Side-chain edits in a minibinder against gamma-glutamylcyclotransferase

The target was gamma-glutamylcyclotransferase from Leptolyngbya.

Target sequence: MVIRVFVYGSLKPGEVNYKRYCQGRVTSEEEAIARGDLYDFPHLGYPAMTGGSSLVYGYVLSFDDPTLLQSLDWLEEYDPHRPVEENEYYREIIEVEGCDRQPLGQAWCYLMHPDKILTLRGVQVASGKWASRQAFFPDAV

Starting binder sequence: SKAEEIRDLFARLLEILKEKPSEEIMKQIEELISSLAKSGDEDYRDLAEQYYRALKKNVPDQFDFSMRSKIFQ

A model of the two together, with the target as the first chain:
Amino acid sequence: MVIRVFVYGSLKPGEVNYKRYCQGRVTSEEEAIARGDLYDFPHLGYPAMTGGSSLVYGYVLSFDDPTLLQSLDWLEEYDPHRPVEENEYYREIIEVEGCDRQPLGQAWCYLMHPDKILTLRGVQVASGKWASRQAFFPDAV
Amino acid sequence: SKAEEIRDLFARLLEILKEKPSEEIMKQIEELISSLAKSGDEDYRDLAEQYYRALKKNVPDQFDFSMRSKIFQ
């Protein structure tokens, strides 16, 4: 049974959590696009996606081992037995597209409720593309 | 503001954590987050949740999987 997850943040190939959780456990990775709005939390060092009409760029990771999905749920602190508003992230099945904008099927996606974006002071990423970057201090010498 | 100062402090801590931090540095950060969580102030508890999650996502190799229960019990 193949499980597919759309990743757009620290779980992307080349990011720190891909190495920690996914490397050696995925069967394939494909560049992909999903509909939604992307936000960054500069003071926290990770992003979030909401529903929306923009484009978010990422990857579909495919794997057979359901324990990997359990590991990702732990990383994202998602518990399916809690209300959505009590989880920082929740996951839903979404439609994804390839880079040519053709349908690529369905994948799980970790999403954040818009109220949490506001609470965490999210900053919209208009490009739809997130990469890790250094935190900076306003008055750093 | 005090909240802005705490956010700036934590952003500096994330920068330090780009390299493999010492065990002592990780304990000091854990203690800082724990003191926020146990302050009795709901806003500081929310910051502690945010910073715990930020550590978890930014330094997975140095993160103690039992840290949540130590901080929030």

All structures and effects described here came from computation and, however plausible, remain predictions untested by experiment.

The first candidate combined D8Q, F63L and R68Q. In the starting binder, Asp8 had no steady contact, Phe63 lay against the target's Trp74, and Arg68 formed a salt bridge with the target's Glu77. The edits were predicted to destabilize the complex. Leu63 lost Trp74, Gln68 only grazed Trp74 and Glu77, and the binder shifted. Either loss may have contributed, and the starting sequence remained the working design.

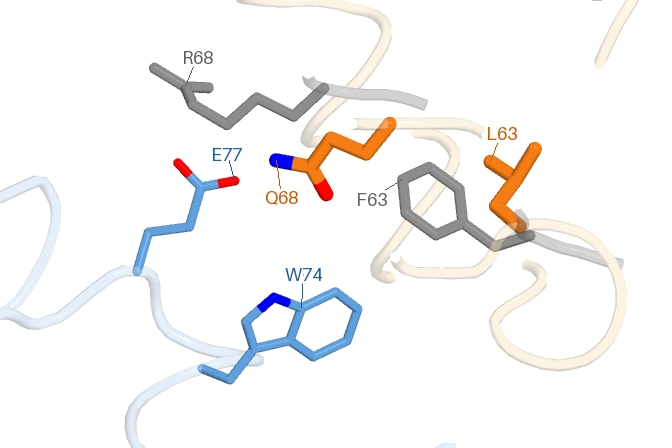
R68Q and F63L beside the target's Trp74 and Glu77, with old side chains in gray, new ones in orange and target residues in blue. Dashes in these pictures mark polar contacts in a single prediction; the text counts only contacts that most of the models share.

D8N alone replaced the same free aspartate in helix 1 with its neutral amide. Predicted stability was essentially unchanged, and the edit was not kept. Asn8 also made no lasting contact, so this charge probably mattered little.

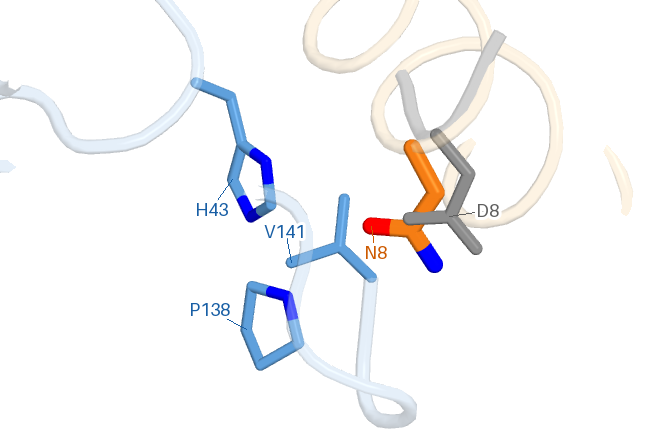
D8N with the target's His43, Pro138 and Val141.

E4D shortened an acidic side chain in helix 1 that had no steady hold on the target. It was predicted to stabilize the complex and entered the working design. Asp4 brushed the target's Arg121, while the binder's Arg7 and Lys57 gained packing on the target's His43 and Glu76, respectively. A carboxylate near Arg7 and Arg121 may have eased their mutual repulsion, although so faint a contact was weak evidence.

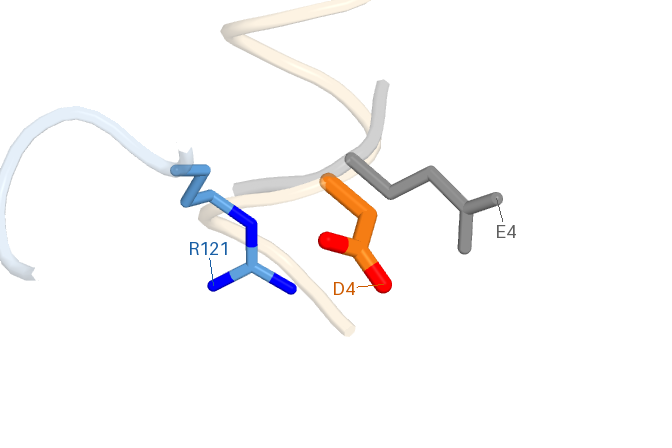
E4D beside the target's Arg121.

In helix 3, N58T replaced an asparagine that hydrogen-bonded to the backbone of the target's Leu44 and rested on Gly45. The prediction was a less stable complex. Thr58 kept the Gly45 contact but lost the hydrogen bond, presumably because its shorter side chain could not reach. The binder's Arg68 also lost its salt bridge.

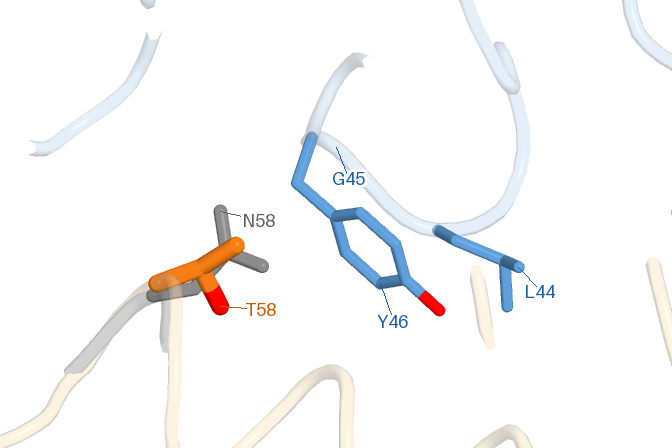
N58T with the target's Leu44, Gly45 and Tyr46.

The next candidate carried R7H, D61Q and R68N. Arg7 had packed on the target's His43, while Asp61 and Arg68 had paired with the target's Arg20 and Glu77. Strong destabilization was predicted, and no reliable binding arrangement emerged. Removing both salt bridges while altering Arg7 may have left too few anchors.

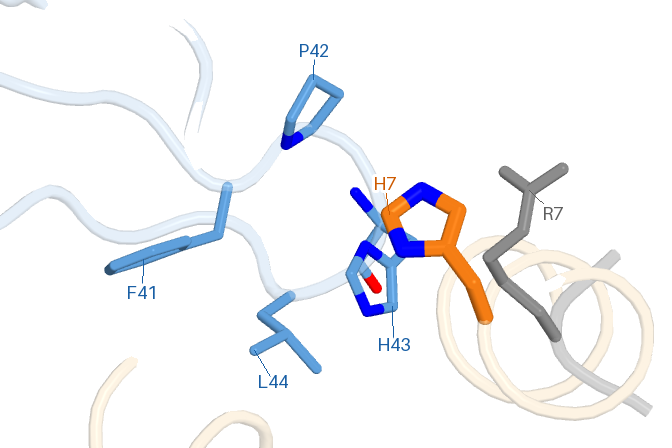
R7H, overlaid on the earlier design's pose, with the target's Phe41, Pro42, His43 and Leu44.

A11S, Q50I and R68H altered binder residues that touched the target's His43, Leu120 and Glu77, respectively. This combination was predicted to destabilize the complex severely. Ile50 packed on Leu44 as well as Leu120, but the binder moved, Ser11 left His43, and His68 scarcely met Glu77. The added hydrophobic contact apparently did not offset the wider disruption, which included the bridge from the binder's Arg53 to Glu77.

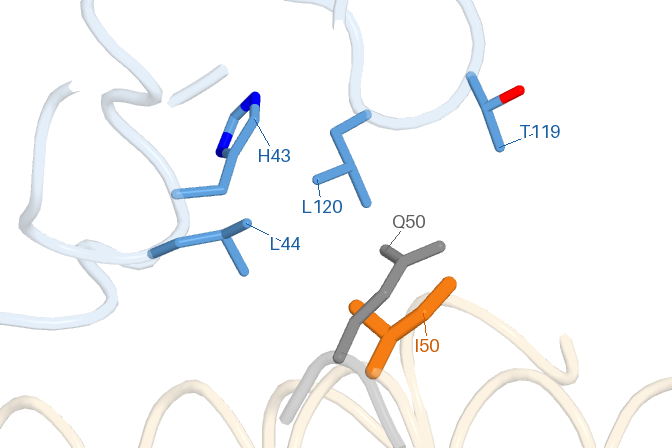
Q50I with the target's His43, Leu44, Thr119 and Leu120.

L14D placed a charge in helix 1, where leucine had lightly touched the target's His43 and Leu44. On its own, it was predicted to destabilize the complex greatly. Asp14 formed a salt bridge with the target's Arg133, but the binder's Arg7 and Ala11 came off His43 and its Tyr51 came off Leu44. The new ion pair seemed a poor exchange for that packing.

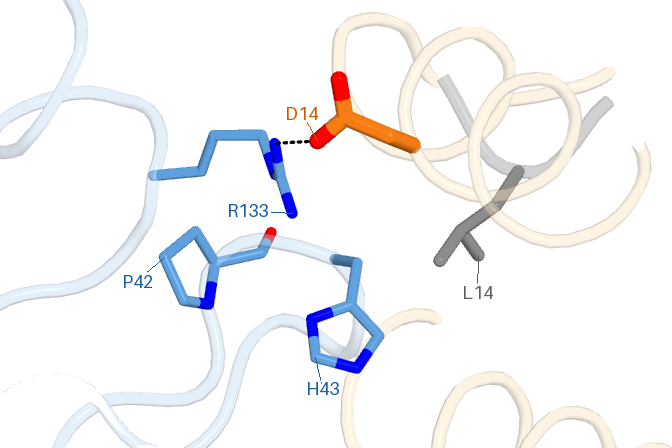
L14D, with the old binder overlaid on the new pose, near the target's Pro42, His43 and Arg133.

E19D, R53Q and K57Y were then combined. The binder's Glu19 had grazed the target's Phe137, Arg53 had bridged to Glu77 and Glu88, and Lys57 had bridged to Glu76 and hydrogen-bonded to Tyr89. The modelled complex was much less stable. Asp19 made no contact, Gln53 bonded to the target's Leu75 backbone, and Tyr57 packed extensively and hydrogen-bonded to Glu76. Neutral contacts probably could not replace positive charge against this acidic patch.

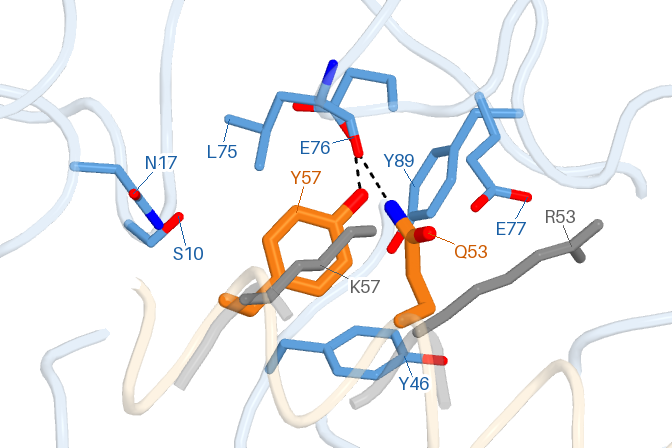
K57Y and R53Q with the target's Tyr46, Leu75, Glu76, Glu77 and Tyr89.

Another candidate brought together E23D, E42P and F65P. Neither glutamate had engaged the target, whereas Phe65, in helix 4, lay on the target's Trp74. These edits were predicted to stabilize the complex, and all three joined the working design. Pro65 still packed on Trp74, Asp23 and Pro42 remained free, and the binder's Arg68 lost its salt bridge. The contacts did not explain the gain, though proline may have helped by restricting the backbone.

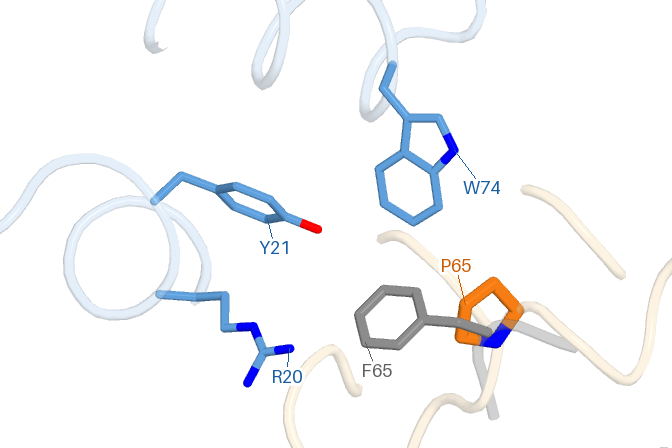
F65P with the target's Arg20, Tyr21 and Trp74.

R7H, F10Y and L14Y all lay in helix 1, where Arg7 packed on the target's His43 and Arg121, and Phe10 and Leu14 skimmed His43 and Leu44. Together they were predicted to destabilize the complex. None of the new residues held a steady contact, suggesting that these polar rings fitted the His43 loop poorly.

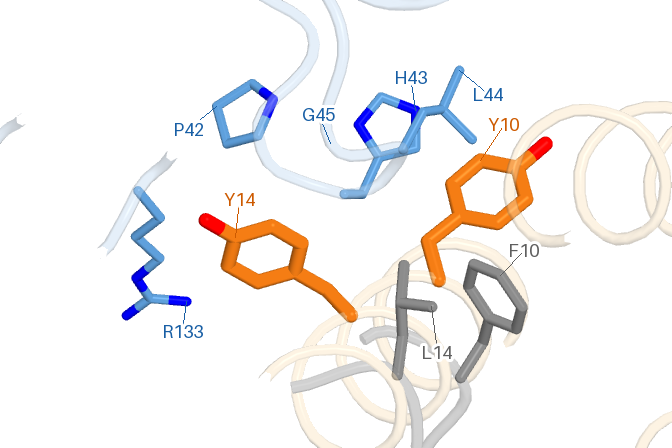
L14Y and F10Y near the target's Pro42, His43, Leu44, Gly45 and Arg133.

The following candidate contained L14V, Y51F and R68Y. Leu14 had only skimmed the target's His43 and Leu44, Tyr51 had packed on Leu44, and Arg68 by then had no steady partner. A more stable complex was predicted, and the working design took all three edits. Val14 packed on His43, Leu44 and Gly45, and the binder's Phe10 settled onto His43, while Phe51 made only faint contact and Tyr68 none. The smaller valine may have let helix 1 sit closer, although its effect was not isolated.

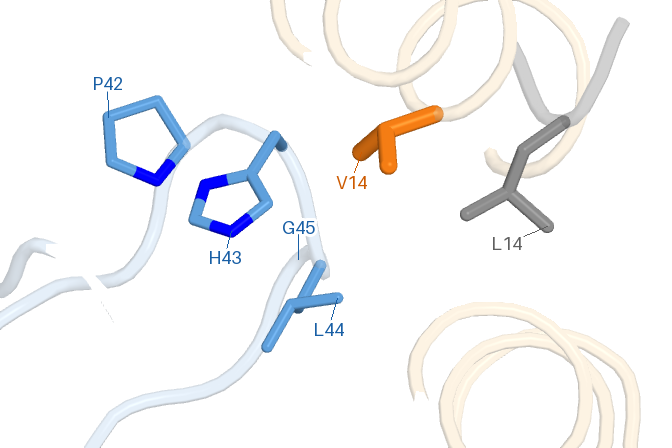
L14V with the target's Pro42, His43, Leu44 and Gly45.

D4K, F10Y and V14I changed the binder's light contact with the target's Arg121, its ring on His43, and its packing along His43 to Gly45, respectively. They were predicted to destabilize the complex markedly. Tyr10 hydrogen-bonded to Arg121, but Lys4 touched nothing, Ile14 retained only His43, and the binder's Arg7 lost both partners. Displacement of Arg7 and added bulk at position 14 were both plausible causes.

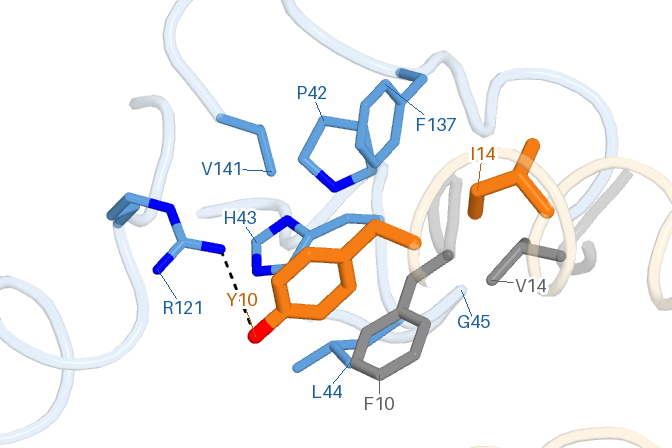
V14I and F10Y with the target's His43, Leu44, Gly45 and Arg121.

R7V, R53F and P60D replaced three interface residues. Arg7 had lain on the target's His43 and Arg121, Arg53 had bridged to Glu88, and Pro60 had rested on Val16 and Arg20. The predicted destabilization was large, with no dependable placement of the binder. Disturbing three separate patches probably sufficed, but their shares could not be distinguished.

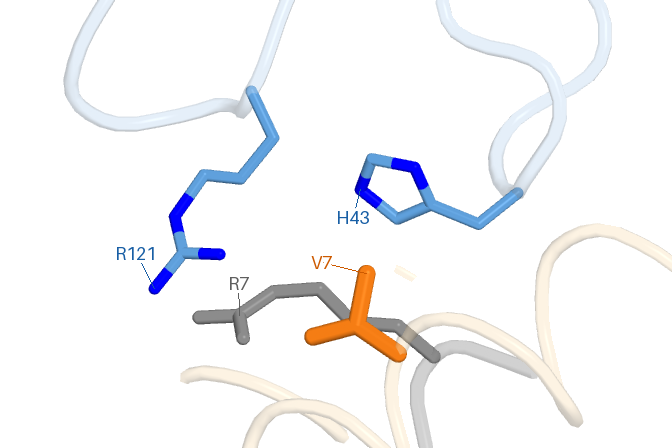
R7V, overlaid on the earlier design's pose, with the target's His43 and Arg121.

In the candidate with V14I, Q50R and F63L, the original residues had packed on the target's His43 loop, packed on Leu120 and grazed Trp74, respectively. The complex was predicted to be far less stable. Arg50 gained a salt bridge to the target's Glu88 but approached the like-charged Lys116. Ile14 and Leu63 made no steady contacts, and the binder's Phe10 left His43, again hinting that isoleucine fitted less well than valine.

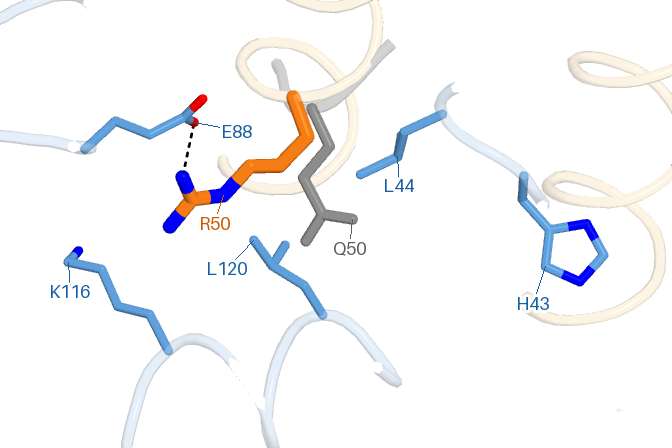
Q50R with the target's Glu88, Lys116 and Leu120.

D4G, A11S and E19L came next. Asp4 had brushed the target's Arg121, Ala11 had packed on His43, and Glu19 now bridged to Arg133. No appreciable change in stability was predicted, so the working design was retained. Gly4 and Leu19 had no partners, and Ser11 merely grazed the target's Pro42 and His43. The lost contacts were probably peripheral, unless opposing effects cancelled.

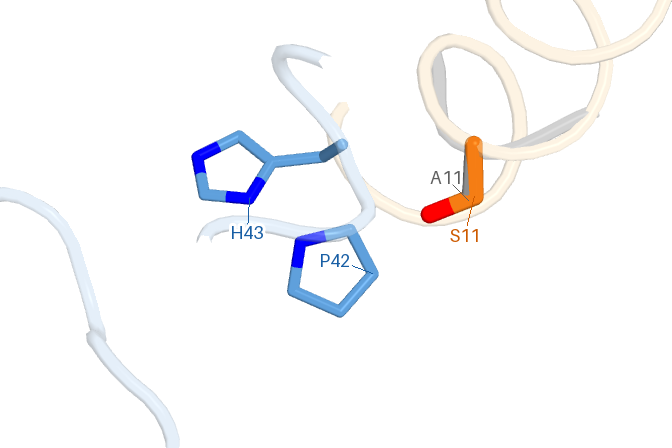
A11S beside the target's Pro42 and His43.

R7Y, K56L and K57E removed three positive charges. Arg7 had packed on the target's His43 and Arg121, Lys56 had engaged Trp74, Leu75 and Glu77, and Lys57 had bonded to Glu76 and Tyr89. The set was predicted to destabilize the complex profoundly and yielded no trustworthy pose. Both lysine salt bridges were forfeited, and Glu57 would likely have repelled Glu76.

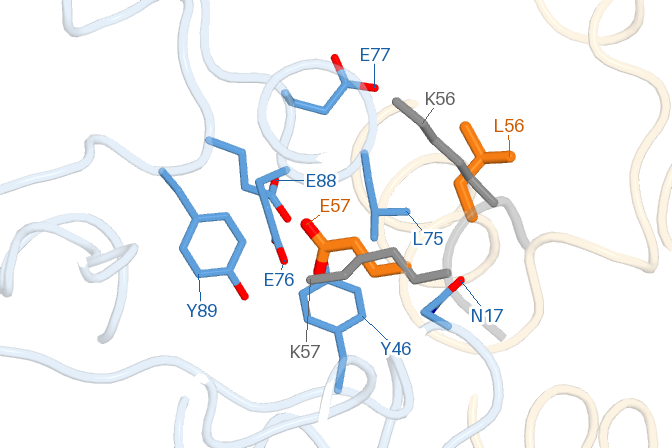
K57E and K56L, overlaid on the earlier design's pose, with the target's Leu75, Glu76, Glu77 and Tyr89.

K57T changed only the helix 3 lysine that reached the target's Glu76 and Tyr89. A steep fall in stability was predicted. Thr57 preserved the backbone hydrogen bond to the target's Asn17 and the packing on Tyr46, but lost its links to Glu76 and Tyr89. The long, positively charged side chain therefore appeared to be important in itself.

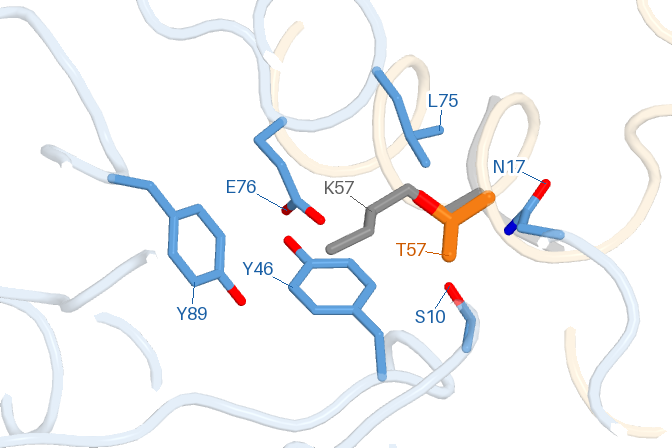
K57T with the target's Asn17, Tyr46, Glu76 and Tyr89.

F10H, V14R and A54V altered binder residues that packed along the target's His43, Leu44 and Gly45. They were predicted to destabilize the complex substantially. His10 and Val54 kept their predecessors' partners, but Arg14 gave up Leu44 and Gly45, bonded to the target's Pro42 backbone and neared the like-charged Arg133. The binder's Arg7 also lost its contacts, so crowding and repulsion may both have contributed.

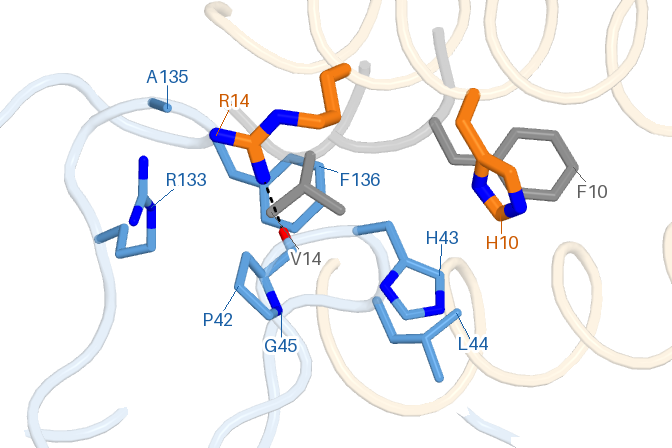
V14R and F10H with the target's Pro42, His43, Leu44, Gly45 and Arg133.

R7H was also tried alone, replacing the arginine that packed on the target's His43 and Arg121. It was predicted to destabilize the complex strongly. His7 kept both partners and removed the close pairing of like charges, while the binder's Asn58 lost its packing on the target's Gly45. These small changes did not account for so large an effect.

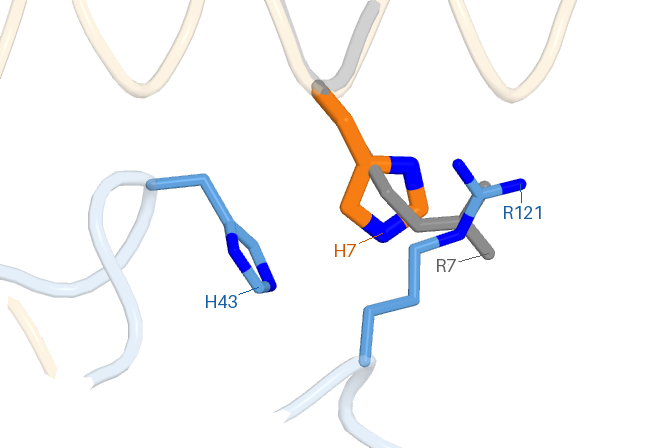
R7H with the target's His43 and Arg121.

The best design overall carried E4D, L14V, E23D, E42P, Y51F, F65P and R68Y. Its interface was modelled with confidence, and its complex was predicted to be far more stable than the starting one.

Final binder sequence: SKADEIRDLFARLVEILKEKPSDEIMKQIEELISSLAKSGDPDYRDLAEQFYRALKKNVPDQFDPSMYSKIFQ

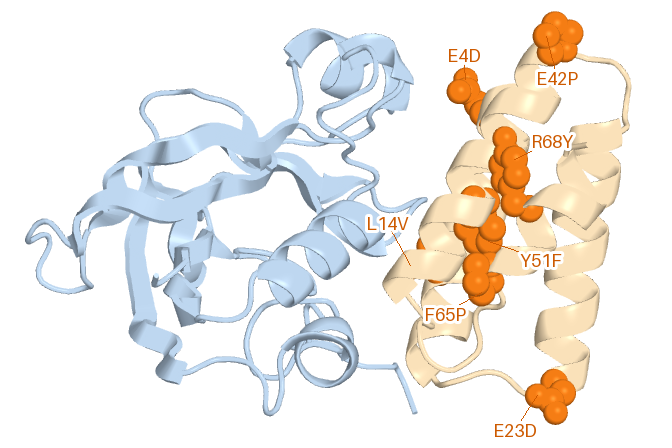
The final complex, with the target in pale blue, the binder in pale orange and side chains that differ from the start as orange spheres.

The predictions favored a binder that presented long, basic side chains from helix 3 to the target's Glu76, Glu77 and Glu88. The evidence was clearest for Lys57, while Arg53 and Lys56 were changed only alongside other edits. Asparagine at position 58 was preferred, probably for its bond to the target's Leu44 backbone. The binder's Pro60 and Asp61 met the target's Arg20, though neither was tested alone.

Against the target's His43 to Gly45 loop, the predictions favored Arg7, despite the nearby Arg121, together with nonpolar packing from Phe10 and a compact residue such as valine at position 14. Charged or bulkier residues at position 14 and shortened side chains at 57 or 58 were best avoided. The salt bridges from the binder's Glu19 and Arg68 seemed dispensable, and new ones did not rescue candidates that had lost their packing on His43.